# Side-chain swaps in an antibody Fv against a bacterial NTF2 family protein

The binder, an antibody Fv, covers a stretch of β-sheet and the neighbouring helices and loops on a bacterial nuclear transport factor 2 (NTF2) family protein. This surface mixes arginines and acidic residues with small polar and hydrophobic side chains.

Target sequence: MTDAAAVEAALYGVATALDSRDWAALGAAFADDAHGYGVDGRAAIVAQVQAHLGGCGPSQHLIGNLRVTVDGDTARSLAYARVFHVGAGDAADAVYECMGEYSDTWARAPEGWRLTRRRFTIAIERGDRGVLRPG

Starting Fv: VH: EVQLVESGGGLVQPGGSLKLSCAASGFTYISDPINWVRQAPGKGLEWVARIEFQLPVYDTYYADSVKDRFTISRDDSKNTAYLQMNNLKTEDTAVYYCARGAIGNAYGFAYWGQGTLVTVSS VL: QTVVTQEPSLTVSPGGTVTLTCGSSTGAVTVANEANWVQQKPGQAPRGLIGSTSNRFSGTPARFSGSLLGGKAALTLSGVQPEDEAEYYCLLDYTSGAVFGGGTKLTVL

Co-folded model of the target and the binder:
Amino acid sequence: MTDAAAVEAALYGVATALDSRDWAALGAAFADDAHGYGVDGRAAIVAQVQAHLGGCGPSQHLIGNLRVTVDGDTARSLAYARVFHVGAGDAADAVYECMGEYSDTWARAPEGWRLTRRRFTIAIERGDRGVLRPG
Amino acid sequence: EVQLVESGGGLVQPGGSLKLSCAASGFTYISDPINWVRQAPGKGLEWVARIEFQLPVYDTYYADSVKDRFTISRDDSKNTAYLQMNNLKTEDTAVYYCARGAIGNAYGFAYWGQGTLVTVSS
Amino acid sequence: QTVVTQEPSLTVSPGGTVTLTCGSSTGAVTVANEANWVQQKPGQAPRGLIGSTSNRFSGTPARFSGSLLGGKAALTLSGVQPEDEAEYYCLLDYTSGAVFGGGTKLTVL
């Protein structure tokens, strides 16, 4: 497996972890000192995501149009994401959809590539951001 | 056509406050990062602050020289960013630019406004 | 305190080739630093040339190229024109924010 293919597989793994609410897998995808979702550190990142996805119904992070650049032990990736969320409980009839681009940086670690920085820019959104809430 | 227009500069005494605005038009990505960069007379460029929307929060960054005195904010419905500058010092005297990325390179410094002058003087 | 270092000045003849470098006090510059190159002529607002190490923005002439070279970001001008006389700033992105270099004054003689 090439380094670029390994980064690509890791990127897809993050999307799966998010949609399955696999918080342990999500945490393992980040470096200890990573920045993402507006916070610093692996534990804080997981908590931030959980605070906004933990109370949602089904979601899907569809990832595509990948561009990966590897430079030794670091890498950068760009990926389109189309993300659909359905509310839960009294919000079960509400939806939130966003489409945009992940701009991610990675570092090689003994157990694989780890996110060091995750950024998302939104090009298109529809629905109610209020769907994103704690469990 | 892509445009960035800064406003709100002026003359202020040390310890005073100003609020700068950066109005953007013609950009595709609604949540792209917006940066403030300043240039003191006869000096180089100094990065000041950045704001980006990282759902569900606004993620903000500040140069050490302005941390705790300056606050960056944005109103994406108006496509405008703001820089609230408090407790201004003479060393804050500069032309203040806003800068933003391009399609496919949101975190770059592709587009720049013409700047707004801030003078901090007794 | 993170410092980004550029040559203070460089001189090149019209038609010549010159490489400007951009080093980081924190170590080798990598793609994760997303190097940007910005041109500024006297009395004018800055103009973005290159982002993400090597990606030319729209309107940047093909004679400008960006790369990583020997642990530094590099801006290479091939076939330099008189209008390329300007100050060139490098900006490196870090987890805590971004830092500009001191700028390189390029003289075309």

Numbering runs sequentially along each chain and follows no antibody scheme. Binder residues are marked heavy or light, and all others belong to the target. Every structure and outcome here comes from computation, not from experiment.

At the start, heavy CDR-H1 lies along the target strand around I122, while CDR-H2 reaches H35, H52, R129 and L132. Light CDR-L1 covers the region from D71 to R76, and acidic residues from both chains pair with R76, R117 or R119. Each step applies one or two swaps to the parent, the best design up to that point.

Step 1. The heavy Y58W variant versus the parent: the variant is predicted to bind tighter. Neither ring at this CDR-H2 position keeps a stable contact with the target. Elsewhere, heavy Y29 gains a hydrogen bond to E101, heavy S31 packs against I122, and light T95 meets H35. The larger ring may act indirectly, though the contacts do not show how. The swap is carried forward.

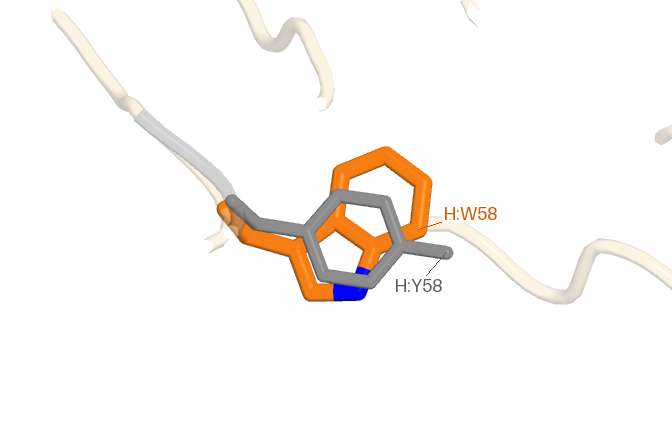
Heavy Y58W, with the old side chain gray and the new one orange; target residues, blue in close-ups, are too distant to appear here. Only one of the repeated predictions is pictured each time, with dashes for its possible hydrogen bonds; only those that persist from model to model count as bonds in the text.

Step 2. Adding heavy Y29K + light D93L is expected to make binding weaker. In CDR-H1, the lysine keeps the tyrosine's contact with A123 but loses those with E101 and T121. In CDR-L3, neutral leucine cannot replace the aspartate's salt bridges to R117 and R119. The pose shifts and heavy I30 leaves I122. Either swap could be responsible, and neither is kept.

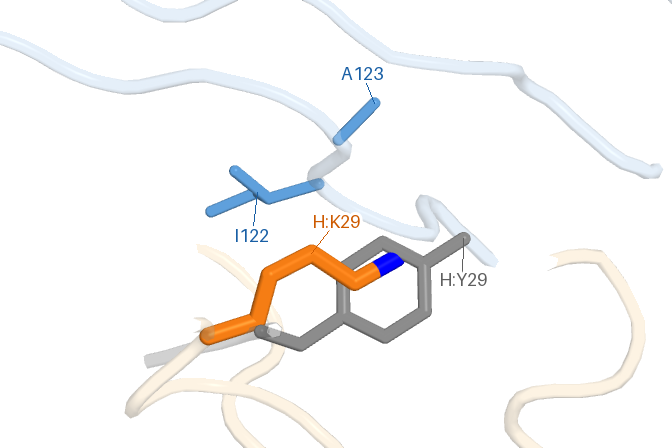
Heavy Y29K beside target I122 and A123, with the old binder overlaid on the new pose.

Step 3. Heavy S31D + heavy Q54E versus the parent in predicted binding: advantage to the parent. Heavy D31 still donates or accepts a hydrogen bond at the I122 backbone, but its main-chain pairing with that residue is lost. Heavy E54 rests against Y37, whereas the glutamine lies against R119 and bonds to the F120 backbone. Carboxylates cannot donate hydrogen bonds, which may make them poor partners for this strand. The parent stands.

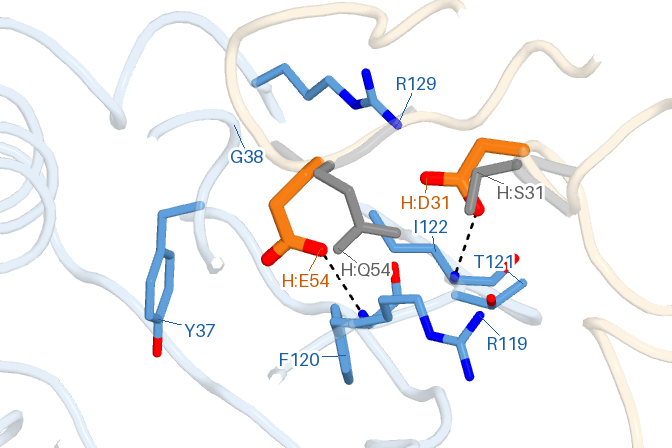
Heavy S31D + heavy Q54E among target residues including Y37, R119, F120 and I122.

Step 4. Predicted binding after heavy L55G + light S52A: greatly reduced. In the parent, heavy L55 makes hydrophobic contact with Y96 and L132, and light S52 in CDR-L2 hydrogen-bonds to R76. The swaps remove the groups that make these contacts, but the variant cannot be placed reliably on the target, so the cause remains uncertain. Both are dropped.

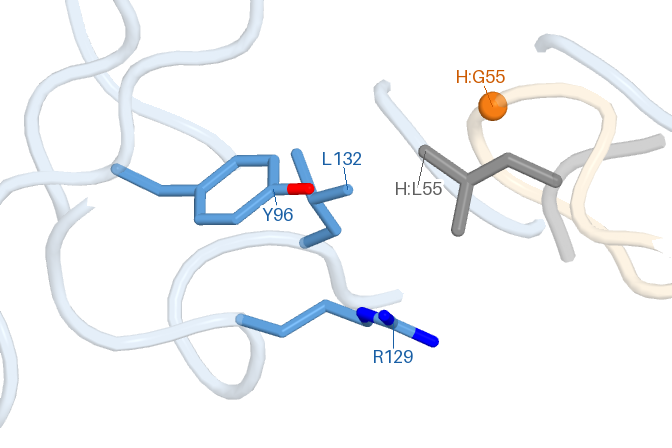
Heavy L55G with target Y96, R129 and L132.

Step 5. Heavy D59G + light N55M leaves modelled binding about unchanged. Glycine in CDR-H2 gives up the aspartate's hydrogen bond to H35 and only grazes G38, while light position 55 has no lasting contact either way. In a shifted pose, heavy Y29 trades its partners for I124 and heavy S31 bonds to E125, which may offset the losses. The parent is retained.

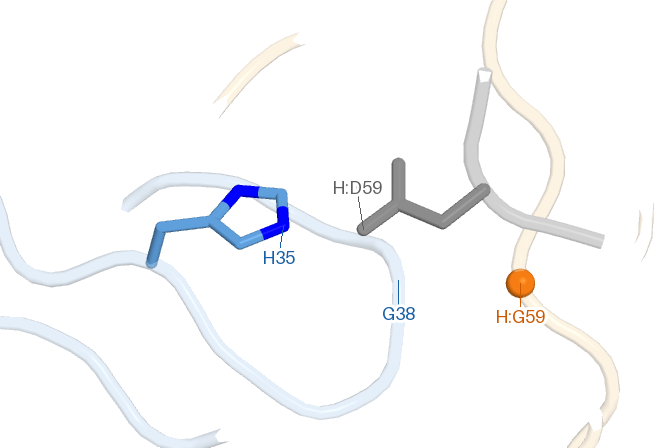
Heavy D59G with target H35 and G38.

Step 6. Should heavy I30L + heavy P33T be adopted, the target is predicted to be held more weakly. Heavy I30 pairs backbone to backbone with I122 and packs against I122 and E125, and leucine keeps none of this. Heavy T33, like the proline, only skims the target, and heavy Y29 loses its contacts too. A change in the shape of CDR-H1, from either swap, is a plausible cause. Neither is kept.

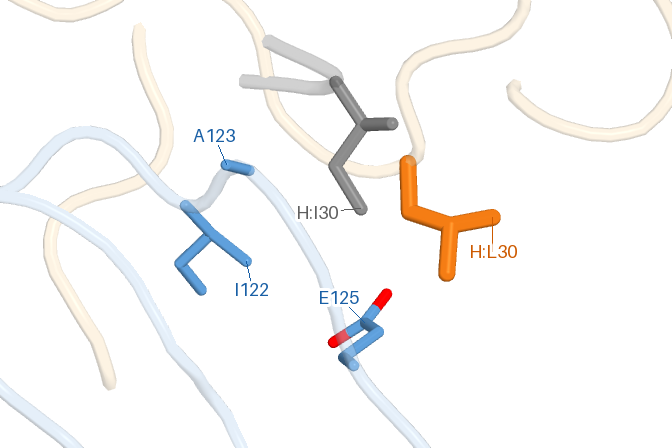
Heavy I30L with target I122, A123 and E125.

Step 7. The light V31N variant versus the parent: the variant is computed to bind far more weakly. Valine in CDR-L1 nestles against D71, A75 and R76, whereas asparagine merely brushes L78. The pose moves, and heavy I30 loses its backbone bond to I122. A polar amide appears to be a poor substitute for a compact hydrophobic group here, and valine stays.

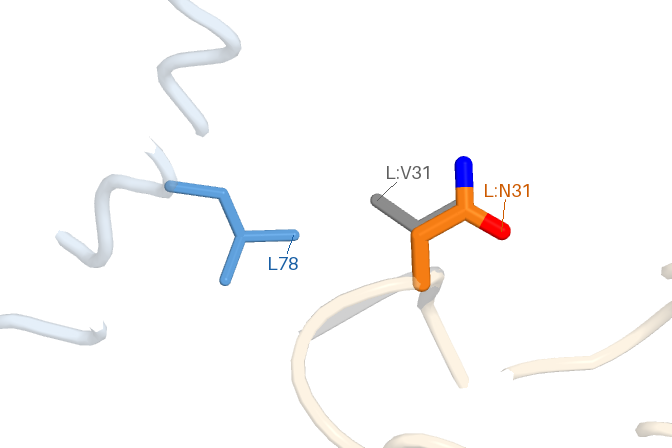
Light V31N near target L78, with the old binder overlaid on the new pose.

Step 8. Adding heavy P56E + light V29Y is expected to make binding much weaker. Heavy P56 sits against the helix residues Q48 and H52, while light V29 has no persistent target contact. The variant yields no trustworthy pose to inspect. Losing proline's rigidity in CDR-H2 or crowding CDR-L1 with a ring are both possible causes. The pair is discarded.

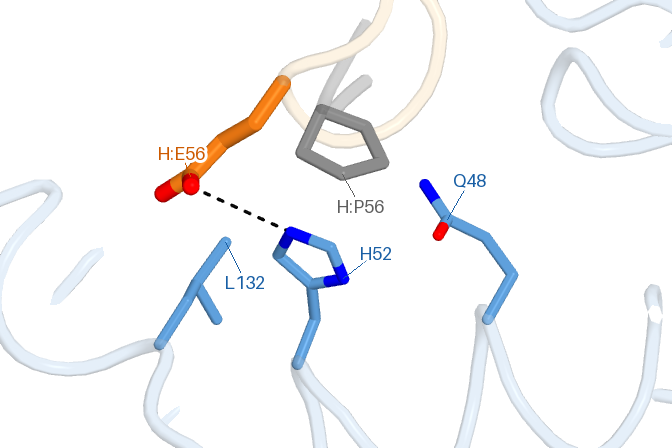
Heavy P56E with target Q48, H52 and L132.

Step 9. Light E34D weakens predicted binding. The CDR-L1 glutamate lies against R76 and forms salt bridges with R76 and R119. Aspartate carries the same charge but is one methylene shorter, and it holds no steady contact. Charge is apparently of little use here without enough reach. The parent stands.

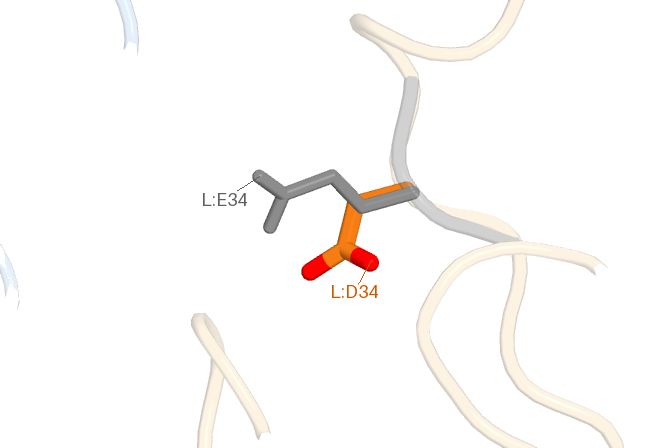
Light E34D, with the old binder overlaid on the new pose and no target residue near enough to draw.

Step 10. Predicted binding after light E34Y: about unchanged. Tyrosine forfeits the salt bridges but reaches L78 and E101, hydrogen-bonding to the latter. The pose shifts, with heavy S31 gaining bonds to E125 and R129 as heavy Y29 loses its contacts. Together with step 9, this suggests that a neutral side chain can serve if it is long enough to find other partners. The parent keeps glutamate.

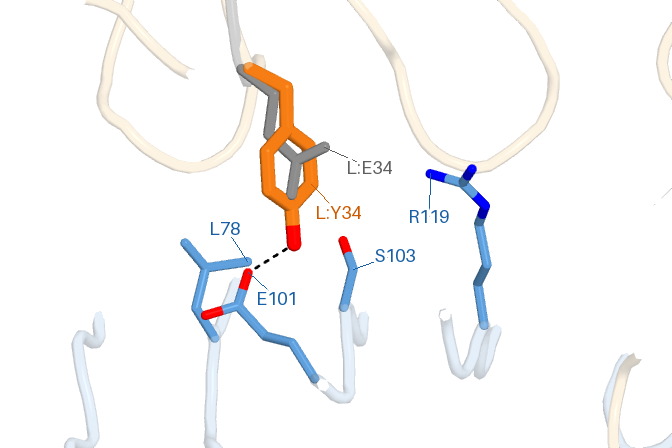
Light E34Y with target L78, E101, S103 and R119, the old binder overlaid on the new pose.

Step 11. Heavy L55Y + heavy Y107T greatly weakens modelled binding. Heavy Y55 keeps Y96 and L132, adds V83, C98 and F120, and hydrogen-bonds to H85. In CDR-H3, however, threonine loses the tyrosine's packing against S103 and R119 and its bond to T121. The pose shifts and heavy I30 unpairs from I122. Either the lost CDR-H3 ring or the added CDR-H2 bulk could be the cause, and both swaps are dropped.

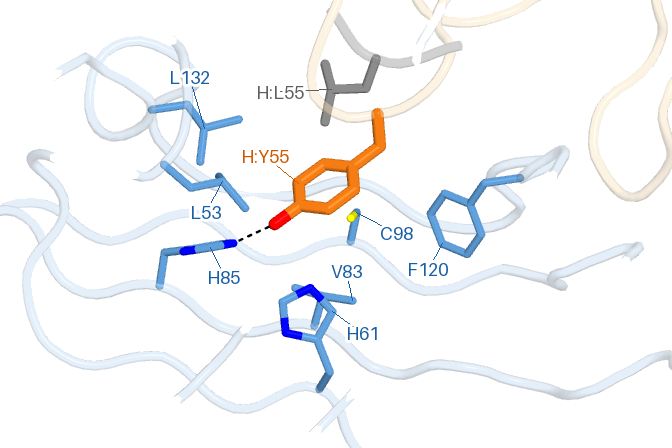
Heavy L55Y among target residues including V83, H85, C98, F120 and L132.

Step 12. Should heavy S31T + heavy F53Y be adopted, the target is predicted to be held more tightly. Threonine retains a hydroxyl, a hydrogen bond to the I122 backbone and packing against that residue, although its main-chain pairing lapses. Heavy Y53 gives up contact with I122 but stays against R129 and now hydrogen-bonds to it. The two contributions cannot be separated, and both swaps enter the parent.

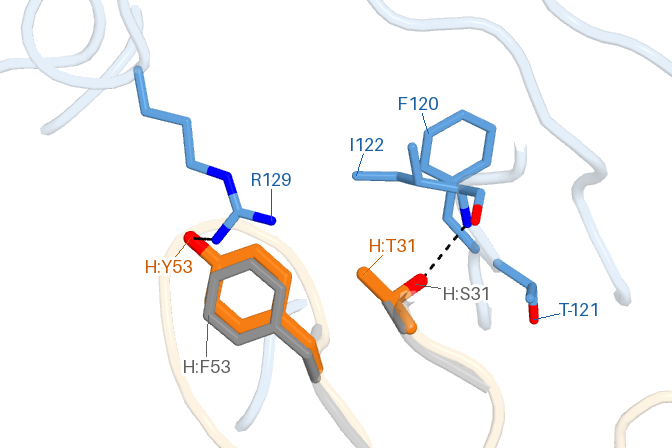
Heavy S31T + heavy F53Y with target F120, T121, I122 and R129.

Step 13. The heavy A106G variant versus the parent: the variant is predicted to bind more weakly. The alanine in CDR-H3 rests on T121, while glycine makes only glancing contact with E101 and S103. Heavy Y29 also loses its bond to E101. The methyl group probably fills a small space or steadies the loop, and alanine stays.

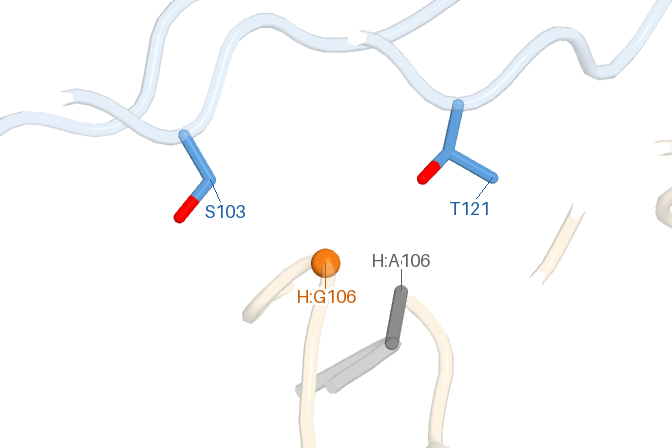
Heavy A106G with target S103 and T121.

Step 14. Adding heavy E52I is expected to make binding far weaker. This CDR-H2 glutamate only grazes R119 in the parent, and isoleucine only grazes T121, so direct contacts do not explain the size of the effect. Elsewhere, heavy Y29 loses E101 and T121, and heavy I30 loses its backbone bond to I122. The acid may help balance nearby positive charge. The swap is rejected.

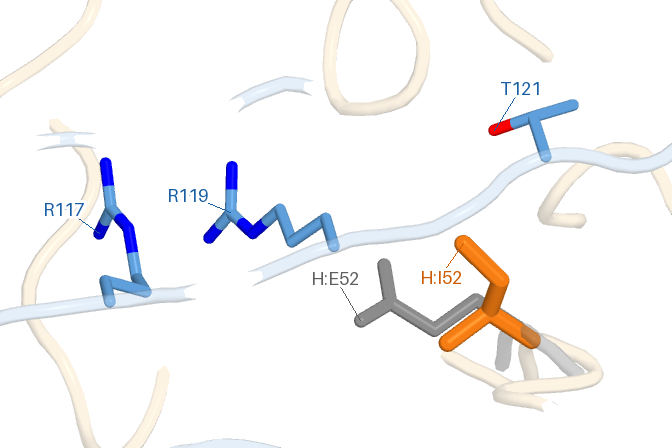
Heavy E52I with target R117, R119 and T121.

Step 15. Heavy T31V versus the parent in predicted binding: a large advantage to the parent. Valine has nearly the shape of threonine and still touches I122, but it lacks the hydroxyl and loses the hydrogen bond to that residue's backbone. Neighbouring heavy I30 detaches from I122 as well. The hydroxyl therefore appears to secure CDR-H1 to the strand, and threonine stays.

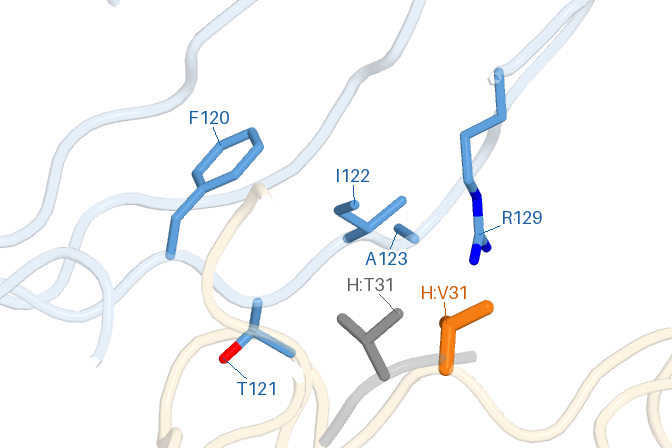
Heavy T31V with target F120, T121, I122, A123 and R129.

Step 16. Computed binding after light V31W: sharply reduced. Tryptophan lies against T69 instead of D71, A75 and R76, and heavy Y29 and heavy I30 again lose their hydrogen bonds. Taken with step 7, this suggests that the site suits a side chain that is both small and nonpolar. The parent is retained.

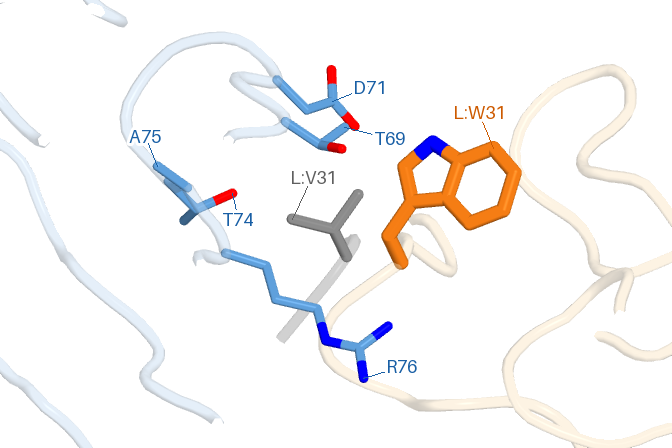
Light V31W with target T69, D71, T74, A75 and R76.

Step 17. Light G97Y strengthens predicted binding. Neither residue at this CDR-L3 position contacts the target steadily, so the effect is probably indirect. R117 gains a salt bridge to light E34 and a hydrogen bond to the light A32 backbone, and it no longer sits close to the like charge of heavy R50. These changes may outweigh the lost packing of heavy Q54 against R119 and heavy P56 against Q48. The swap is kept.

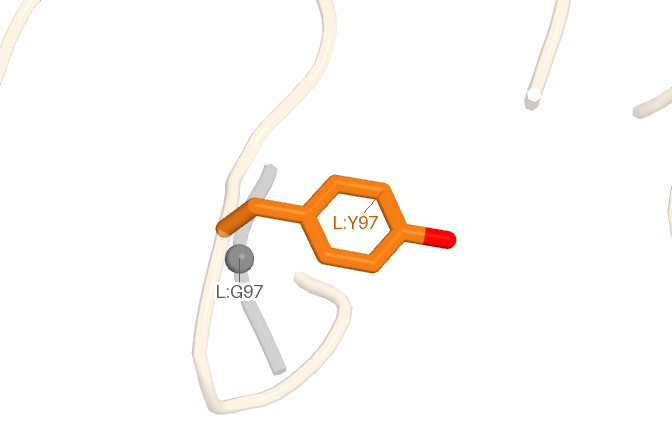
Light G97Y, with no target residue near enough to draw.

The best design overall carries heavy S31T + heavy F53Y + heavy Y58W + light G97Y. It is predicted to bind far better than the starting Fv, and its interface is modelled with confidence.

Final Fv: VH: EVQLVESGGGLVQPGGSLKLSCAASGFTYITDPINWVRQAPGKGLEWVARIEYQLPVWDTYYADSVKDRFTISRDDSKNTAYLQMNNLKTEDTAVYYCARGAIGNAYGFAYWGQGTLVTVSS VL: QTVVTQEPSLTVSPGGTVTLTCGSSTGAVTVANEANWVQQKPGQAPRGLIGSTSNRFSGTPARFSGSLLGGKAALTLSGVQPEDEAEYYCLLDYTSYAVFGGGTKLTVL

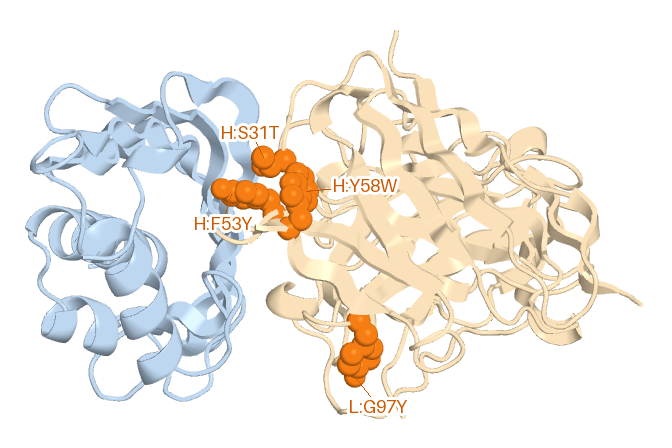
The final complex, with the target pale blue, the binder pale orange and the side chains that differ from the start as orange spheres.

The predictions favor a binder that pairs CDR-H1 with the target strand at I122, using isoleucine at heavy 30, a small hydroxyl-bearing residue at heavy 31, and tyrosine at heavy 29 to reach E101. They also favor a compact hydrophobic residue at light 31 beside A75 and R76, alanine over glycine at heavy 106, and glutamate over isoleucine at heavy 52. Light 34 appears to need reach, whether as glutamate for the arginines or tyrosine for E101. Large aromatics at heavy 58 and light 97 help without steady contacts of their own. Support for heavy Y29, heavy I30, heavy Y53, heavy L55, heavy P56, heavy Y107 and light D93 is less direct, because each is swapped only as part of a pair.

The predictions disfavor removing the hydroxyl at heavy 31, shortening light 34, and placing a polar or bulky group at light 31. New contacts elsewhere are no assurance of a gain, particularly when heavy I30 loses its backbone pairing with the target's I122.